Scientist: The target is an inhibitor I9 domain-containing protein from Rhizoctonia solani: MSESSTVPILRSPENTIPNQYLVMLKDHGDLASHLAWLQQRDSTLDGEPPKCKVIHQFEQVYKGYAAVLTKPVLEDLTKRDDVESIAEDSRPSW

The starting binder is a nanobody: QVQLVESGGGSVQAGGSLRLSCAASGSISSLKIMAWFRQAPGKGREGVAVILSGGTRYDAVKGRFTISQDNAKNTLYLQMNSLKPEDTAMYYCAAARYISTYSLQLATSGFQYWGQGTQVTVSS

This is the structural model for those sequences.
């Protein structure tokens, strides 16, 4: 079993919000430090203007956030030690 | 269409344990998230625990409640230990076909399917 494997992205079958993801941190993760990294990472991507945008942050039941993410940033998120899960964000249609 | 049926509620003295079950039927292969909610008299419905299709789980009643799932039997469980009178409530099973900001925050609007509930009463 490899602890260095990437975190799978849970795909939604419908009603996804374009480029918007839910990122859930492990209990040992620090949301403020994680988001600071996110902003720094986005600003240093070669050839890309900063396009990531945090929409919501939540910390009551678990630590996490909803954000618009670029593909390179999303790929790096799948490799981070403090990330528990990543899912495509969706709008409820019911 | 998905149908959820809770069972396992009842009366128990403080300090006791109960295991709630939620049998899911219908188009259940599409479900991405399931949860337990509870509603005490005079209060709103509040989230208790959630499990994602990938196996990740969270619980709001730290150290006393555990959500689990038996995929072979399409059944969701809530193991409740060290019960207290304030745990007295109607307990509901809920599910949705996709994960959202609402479902991860255990907001009722994040869940599409609901059971009818099972009553848990904890006496001092």

Where does it sit?

Colleague: Against a sheet that carries the target's Leu22, Met24 and Phe58, and on nearby loops with Glu14, Val61, Tyr62 and Trp94. The nanobody uses CDR2 and CDR3, and numbering is sequential along each chain. All structures and binding effects here are predictions from evaluating modelled interfaces, not measurements.

Scientist: The first mutant has K32R in CDR1, with Q105L and S109D in CDR3. On the target, Lys32 grazes Arg11, Gln105 rests on Phe58, and Ser109's backbone hydrogen-bonds to Trp94. What happens?

Colleague: It ranks about level with the start, which remains the running best. Each replacement keeps the old contact, and the binder's Thr101 also reaches Phe58.

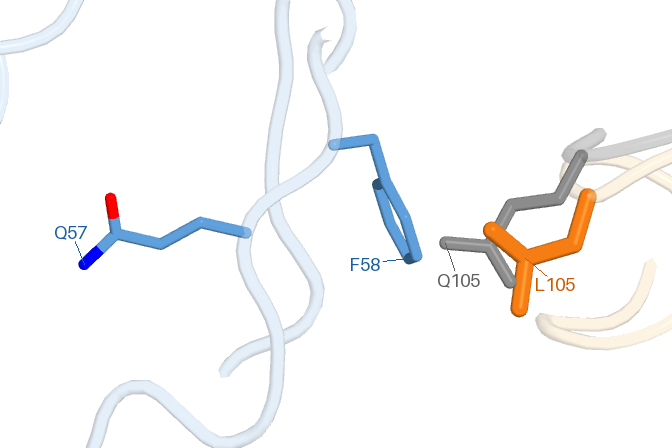
Q105L beside the target's Gln57 and Phe58, with the old side chain gray, the new one orange and target residues blue. Here and below, any dashes link polar atoms that lie close in one sampled model; the text follows the consensus of the predictions, so the two can differ.

Scientist: What about Y58G in CDR2, with T101E and F111G in CDR3? Tyr58 lies against the target's Val61 and Tyr62, Thr101 hydrogen-bonds to its Asp89, and Phe111's backbone to its Trp94.

Colleague: That is a far poorer predicted binder, with no reliable placement on the target. Losing two aromatic rings could hurt, as could putting an acid beside Asp89, but these effects can't be separated.

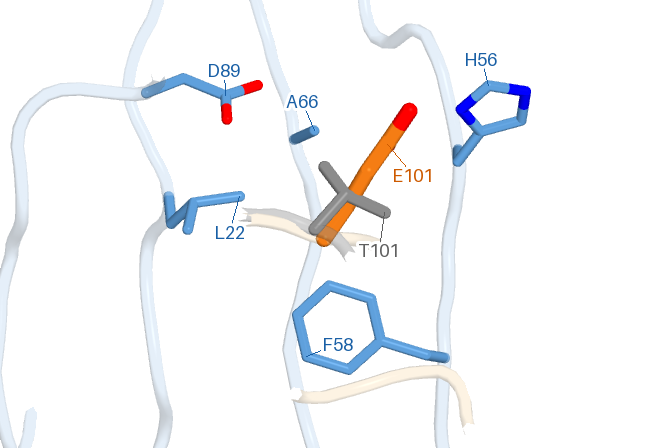
T101E with the target's His56, Phe58 and Asp89.

Scientist: And S100P, Y102W and S109G, all in CDR3? Ser100 brushes the target's Leu22, Asp89, Ser90 and Pro92, Tyr102 leans on Pro92, and Ser109 has its backbone bond to Trp94.

Colleague: It ranks far lower, and its binding position is uncertain. Proline restricts the backbone, glycine loosens it and tryptophan adds bulk, so together they may distort the loop.

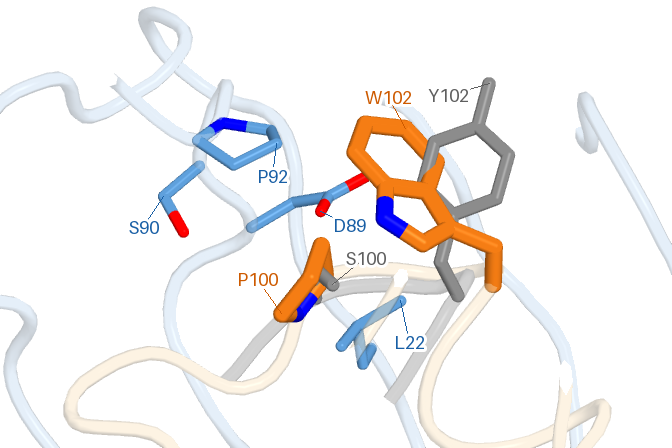
S100P and Y102W near the target's Leu22, Asp89, Ser90 and Pro92.

Scientist: Take T101Y, S109D and Q112E. Thr101 bonds to the target's Asp89 through both side chain and backbone, while Ser109 and Gln112 meet its Trp94.

Colleague: The modelled interaction is essentially unchanged. Tyr101 keeps the backbone bond and lays its ring against the target's His56 and Phe58, perhaps offsetting the lost side-chain bond. Both new acids keep the Trp94 contacts.

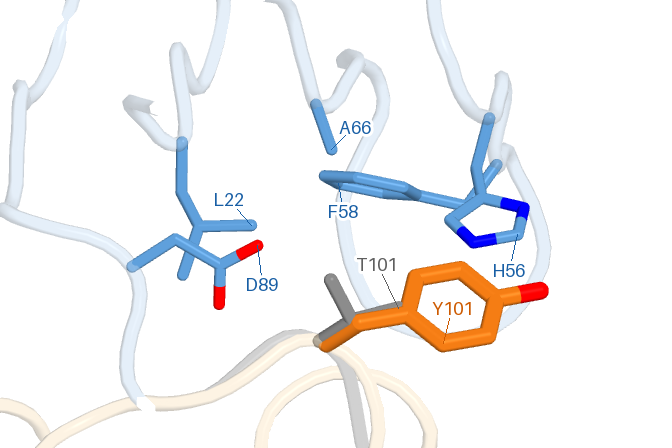
T101Y among the target's His56, Phe58 and Asp89.

Scientist: F111V alone, then? Phe111's hydrogen bond to the target's Trp94 comes from its backbone.

Colleague: The mutant ranks lower. Val111 has no lasting hold on the target, and the binder's Ala96 and Ser109 lose Trp94 too. The ring probably supports the loop shape that these contacts need.

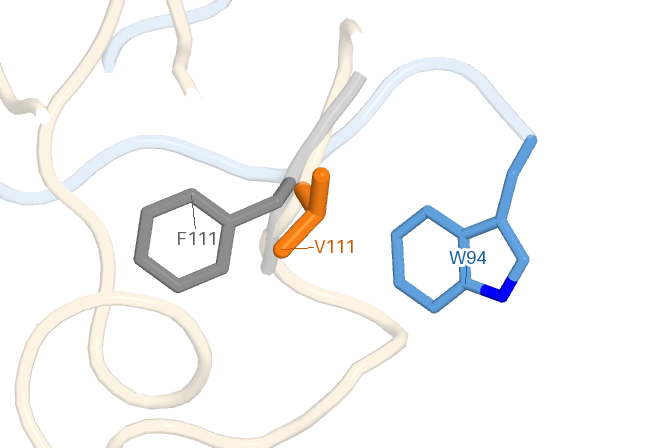
F111V next to the target's Trp94.

Scientist: What does Y98D do? Tyr98, in CDR3, nestles among the target's Pro13, Glu14, Ser90, Arg91, Pro92 and Trp94, and hydrogen-bonds to Asn15, Ser93 and the Arg91 backbone.

Colleague: The modelled interaction gets much weaker, and no dependable complex emerges. Aspartate is likely too short to fill that space, and it brings negative charge near Glu14.

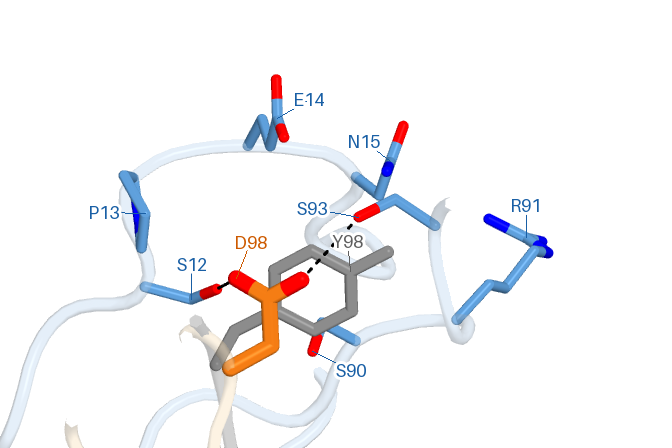
Y98D with the target's Pro13, Glu14, Asn15, Ser90, Arg91 and Ser93.

Scientist: How about L52V in CDR2, where the leucine touches the target's Met24?

Colleague: The ranking hardly moves. Val52 touches the target's Tyr62 instead, apparently an even trade of hydrophobic contacts.

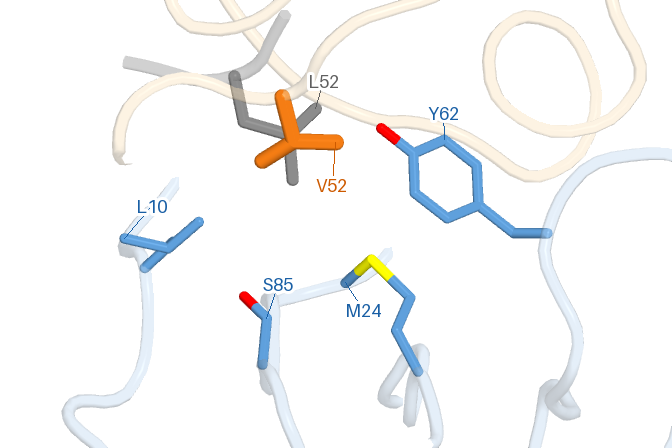
L52V near the target's Met24 and Tyr62.

Scientist: Next come Y98E, G110A and F111L. Tyr98 sits between the target's Pro13 and Pro92 loops, Gly110 skims its Trp94, and Phe111 has the backbone bond to that tryptophan.

Colleague: This is a poorer predicted binder. Glu98 still hydrogen-bonds to the target's Asn15 and Ser93 but lacks the ring's packing. Ala110 still skims Trp94, while Leu111 and the binder's Ala96 lose it. Either missing ring could be responsible.

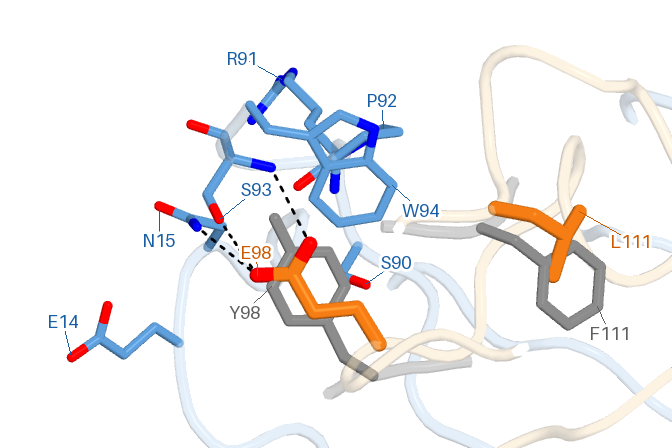
Y98E and F111L with the target's Glu14, Asn15, Ser93 and Trp94.

Scientist: And Y58R, replacing the ring against the target's Val61 and Tyr62?

Colleague: It ranks about the same. Arg58 keeps those contacts, forms salt bridges with the target's Asp27 and Glu84, and hydrogen-bonds to its Leu25 backbone. The cost of shedding water from charged groups may cancel the gain.

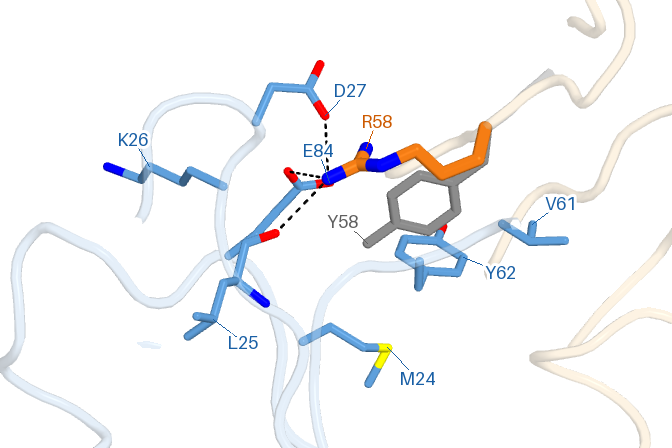
Y58R with the target's Leu25, Asp27, Val61, Tyr62 and Glu84.

Scientist: Consider T56G, Y58W and S100E. Thr56, in CDR2, touches the target's Glu84 and hydrogen-bonds to its Ser85. Tyr58 covers Val61 and Tyr62, and Ser100 lies loosely by Asp89.

Colleague: The mutant ranks much lower and can't be docked with any certainty. Glycine drops a hydrogen-bonding side chain, tryptophan may crowd its neighbours, and glutamate may repel Asp89. None is isolated.

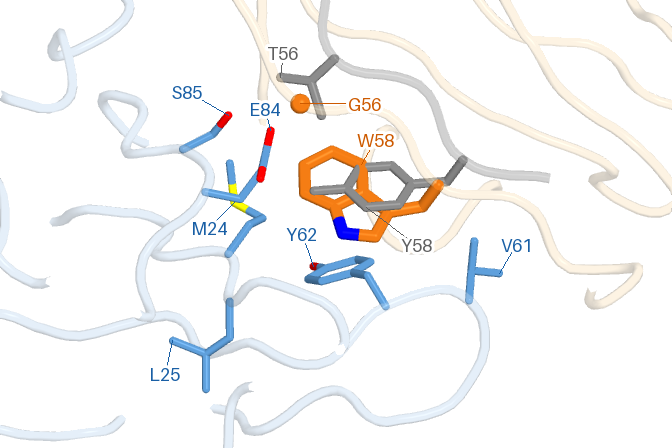
Y58W and T56G near the target's Val61, Tyr62, Glu84 and Ser85.

Scientist: What of G110P, at the CDR3 glycine that just reaches the target's Trp94?

Colleague: The modelled interaction gets weaker. Pro110 makes no persistent contact, and the binder's Ala96 and Tyr98 both come off Trp94. Proline may disallow a backbone shape that glycine adopts easily.

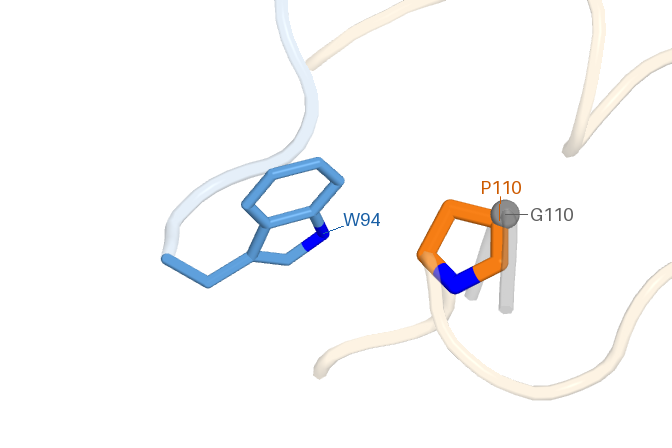
G110P beside the target's Trp94.

Scientist: And G110I, at that same glycine by the target's Trp94?

Colleague: It is a much poorer predicted binder, without a trustworthy pose. Like the proline result, this suggests the turn needs flexibility or has little spare room. The start is still the running best.

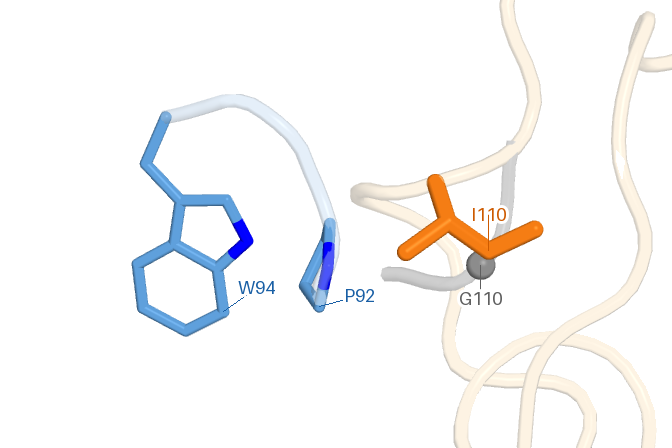
G110I with the target's Pro92 and Trp94.

Scientist: Now G55R in CDR2, with A96L and Q105L in CDR3. Gly55 has no regular partner, Ala96 touches the target's Trp94, and Gln105 its Phe58.

Colleague: This ranks far higher and becomes the running best. Leu96 offers Trp94 a larger hydrophobic surface, and Leu105 spans the target's His56 and Phe58. Arg55 stays unengaged, but the binder's Arg57 gains a salt bridge to the target's Asp27 and contact with its Tyr62. The binder's Ile99 also reaches Met24, though some contacts of its Thr56, Tyr58 and Tyr98 disappear. The whole interface seems to resettle. No replacement can take sole credit, and Q105L was also in a mutant that made no difference.

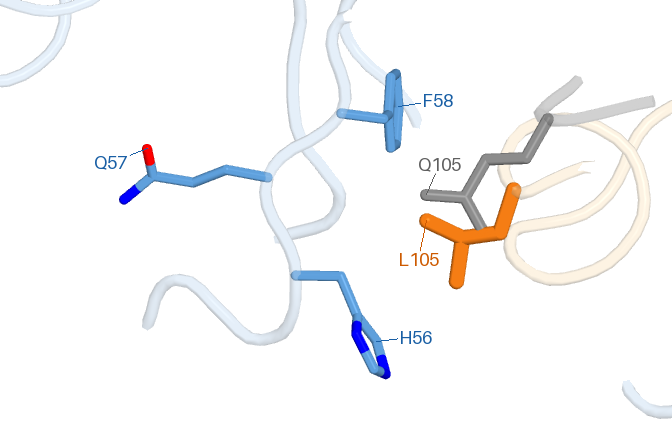
Q105L with the target's His56, Gln57 and Phe58.

Scientist: From that design, what does R57Q do? Besides pairing with the target's Asp27, Arg57 lies along Val61 and Tyr62 and hydrogen-bonds to the Val61 backbone.

Colleague: It ranks lower. Gln57 keeps none of those contacts, and the binder's Leu104 slips off the target's Met24 and Val61. Glutamine presumably lacks the necessary charge and reach.

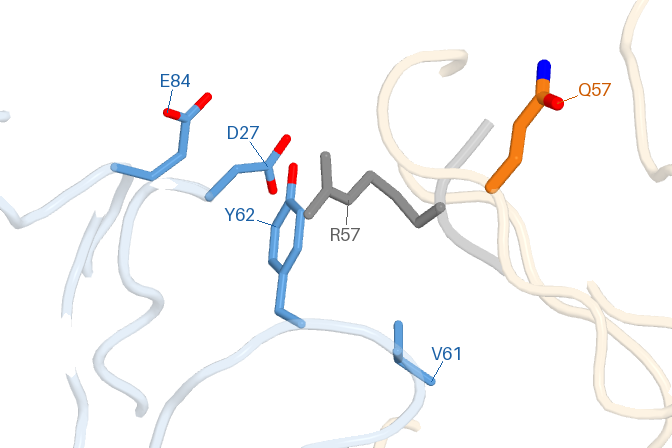
R57Q near the target's Asp27, Val61, Tyr62 and Glu84.

Scientist: And Y98Q? In the running best, Tyr98 presses against the target's Pro13, Glu14 and Ser90.

Colleague: The modelled interaction becomes far weaker. Gln98 hydrogen-bonds to the target's Ser12, Ser90 and Glu14 backbone and still touches Pro13, but the binder's Tyr58, Leu96 and Ile99 lose their respective contacts with Val61, Trp94 and Ala87. Since a neutral replacement suffers as the acids do, the ring itself probably matters.

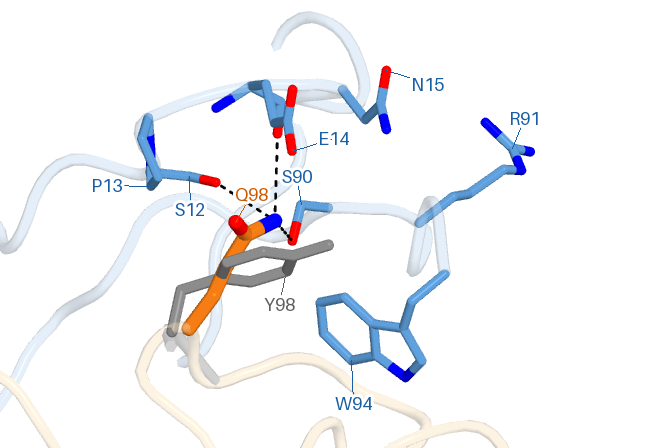
Y98Q among the target's Ser12, Pro13, Glu14 and Ser90.

Scientist: What about L52V on this background, where Leu52 touches the target's Tyr62?

Colleague: It is a better predicted binder and takes over as the running best. Val52 keeps Tyr62, and the binder's Leu104 shifts from the target's Met24 to Tyr62. The smaller side chain may give Leu104 room. The same replacement was neutral in the starting design, so its value appears to depend on its surroundings.

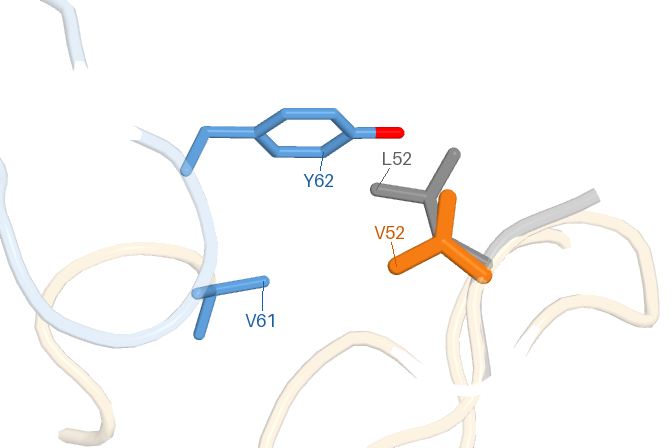
L52V beside the target's Val61 and Tyr62.

Scientist: And L104A in CDR3? Leu104 now sits among the target's Leu22, Phe58, Val61 and Tyr62.

Colleague: That ranks far lower. Ala104 reaches only Phe58 and Tyr62. The binder's Arg57 swaps the target's Asp27 for Glu84 and loses its bond to Val61, while the binder's Tyr58 loses a hydrogen bond to Gln60. Leucine likely fills a hydrophobic hollow and helps position CDR2.

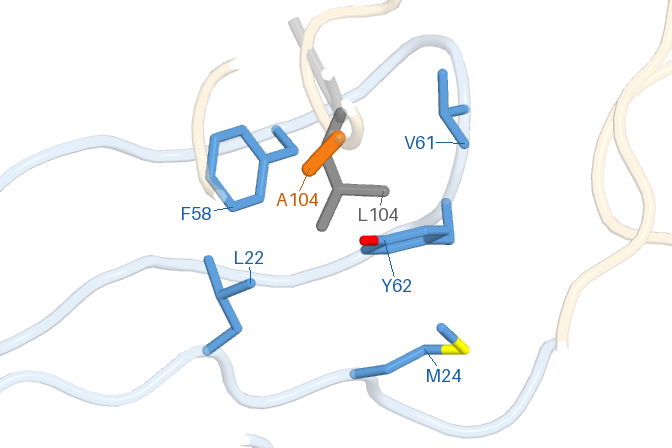
L104A among the target's Leu22, Met24, Phe58, Val61 and Tyr62.

Scientist: Which design is best overall?

Colleague: The one carrying L52V, G55R, A96L and Q105L. It ranks far above the start, and its interface is predicted with confidence: QVQLVESGGGSVQAGGSLRLSCAASGSISSLKIMAWFRQAPGKGREGVAVIVSGRTRYDAVKGRFTISQDNAKNTLYLQMNSLKPEDTAMYYCAALRYISTYSLLLATSGFQYWGQGTQVTVSS

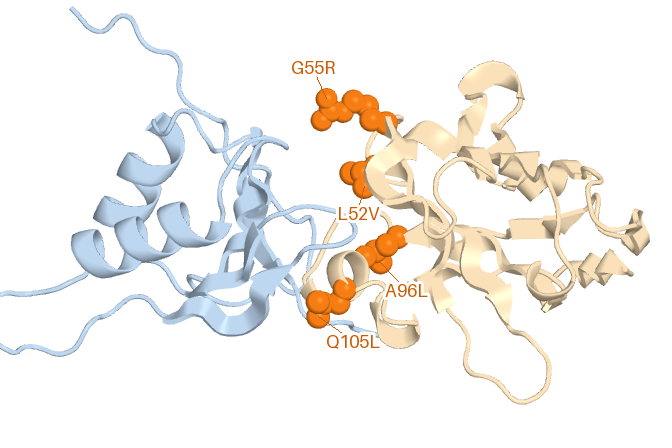
The final complex, with the target pale blue, the binder pale orange and side chains that differ from the start as orange spheres.

Scientist: So what does this target want from a binder?

Colleague: The predictions favor hydrophobic cover for its sheet and the adjoining loop. That means leucine at binder position 104 against the target's Leu22, Phe58, Val61 and Tyr62, flanked by the binder's Ile99 and Leu105, with valine at 52 in this setting. They favor tyrosine at binder position 98, against the target's Pro13, Glu14 and Ser90, and arginine at 57, paired with its Asp27. Around the target's Trp94, they favor keeping the binder's Gly110 and Phe111, which seem to shape the loop. Leu96 lies there too, though it, Leu105 and Arg55 are supported only as a group.

They argue against shrinking binder residues 104 or 111, replacing the ring at 98 with an acid or amide, removing the charge at 57, and putting proline or a bulky residue at 110. Acids facing the target's Asp89 are suspect, but appear only alongside other replacements. Extra salt bridges or hydrogen bonds alone don't ensure a better predicted binder.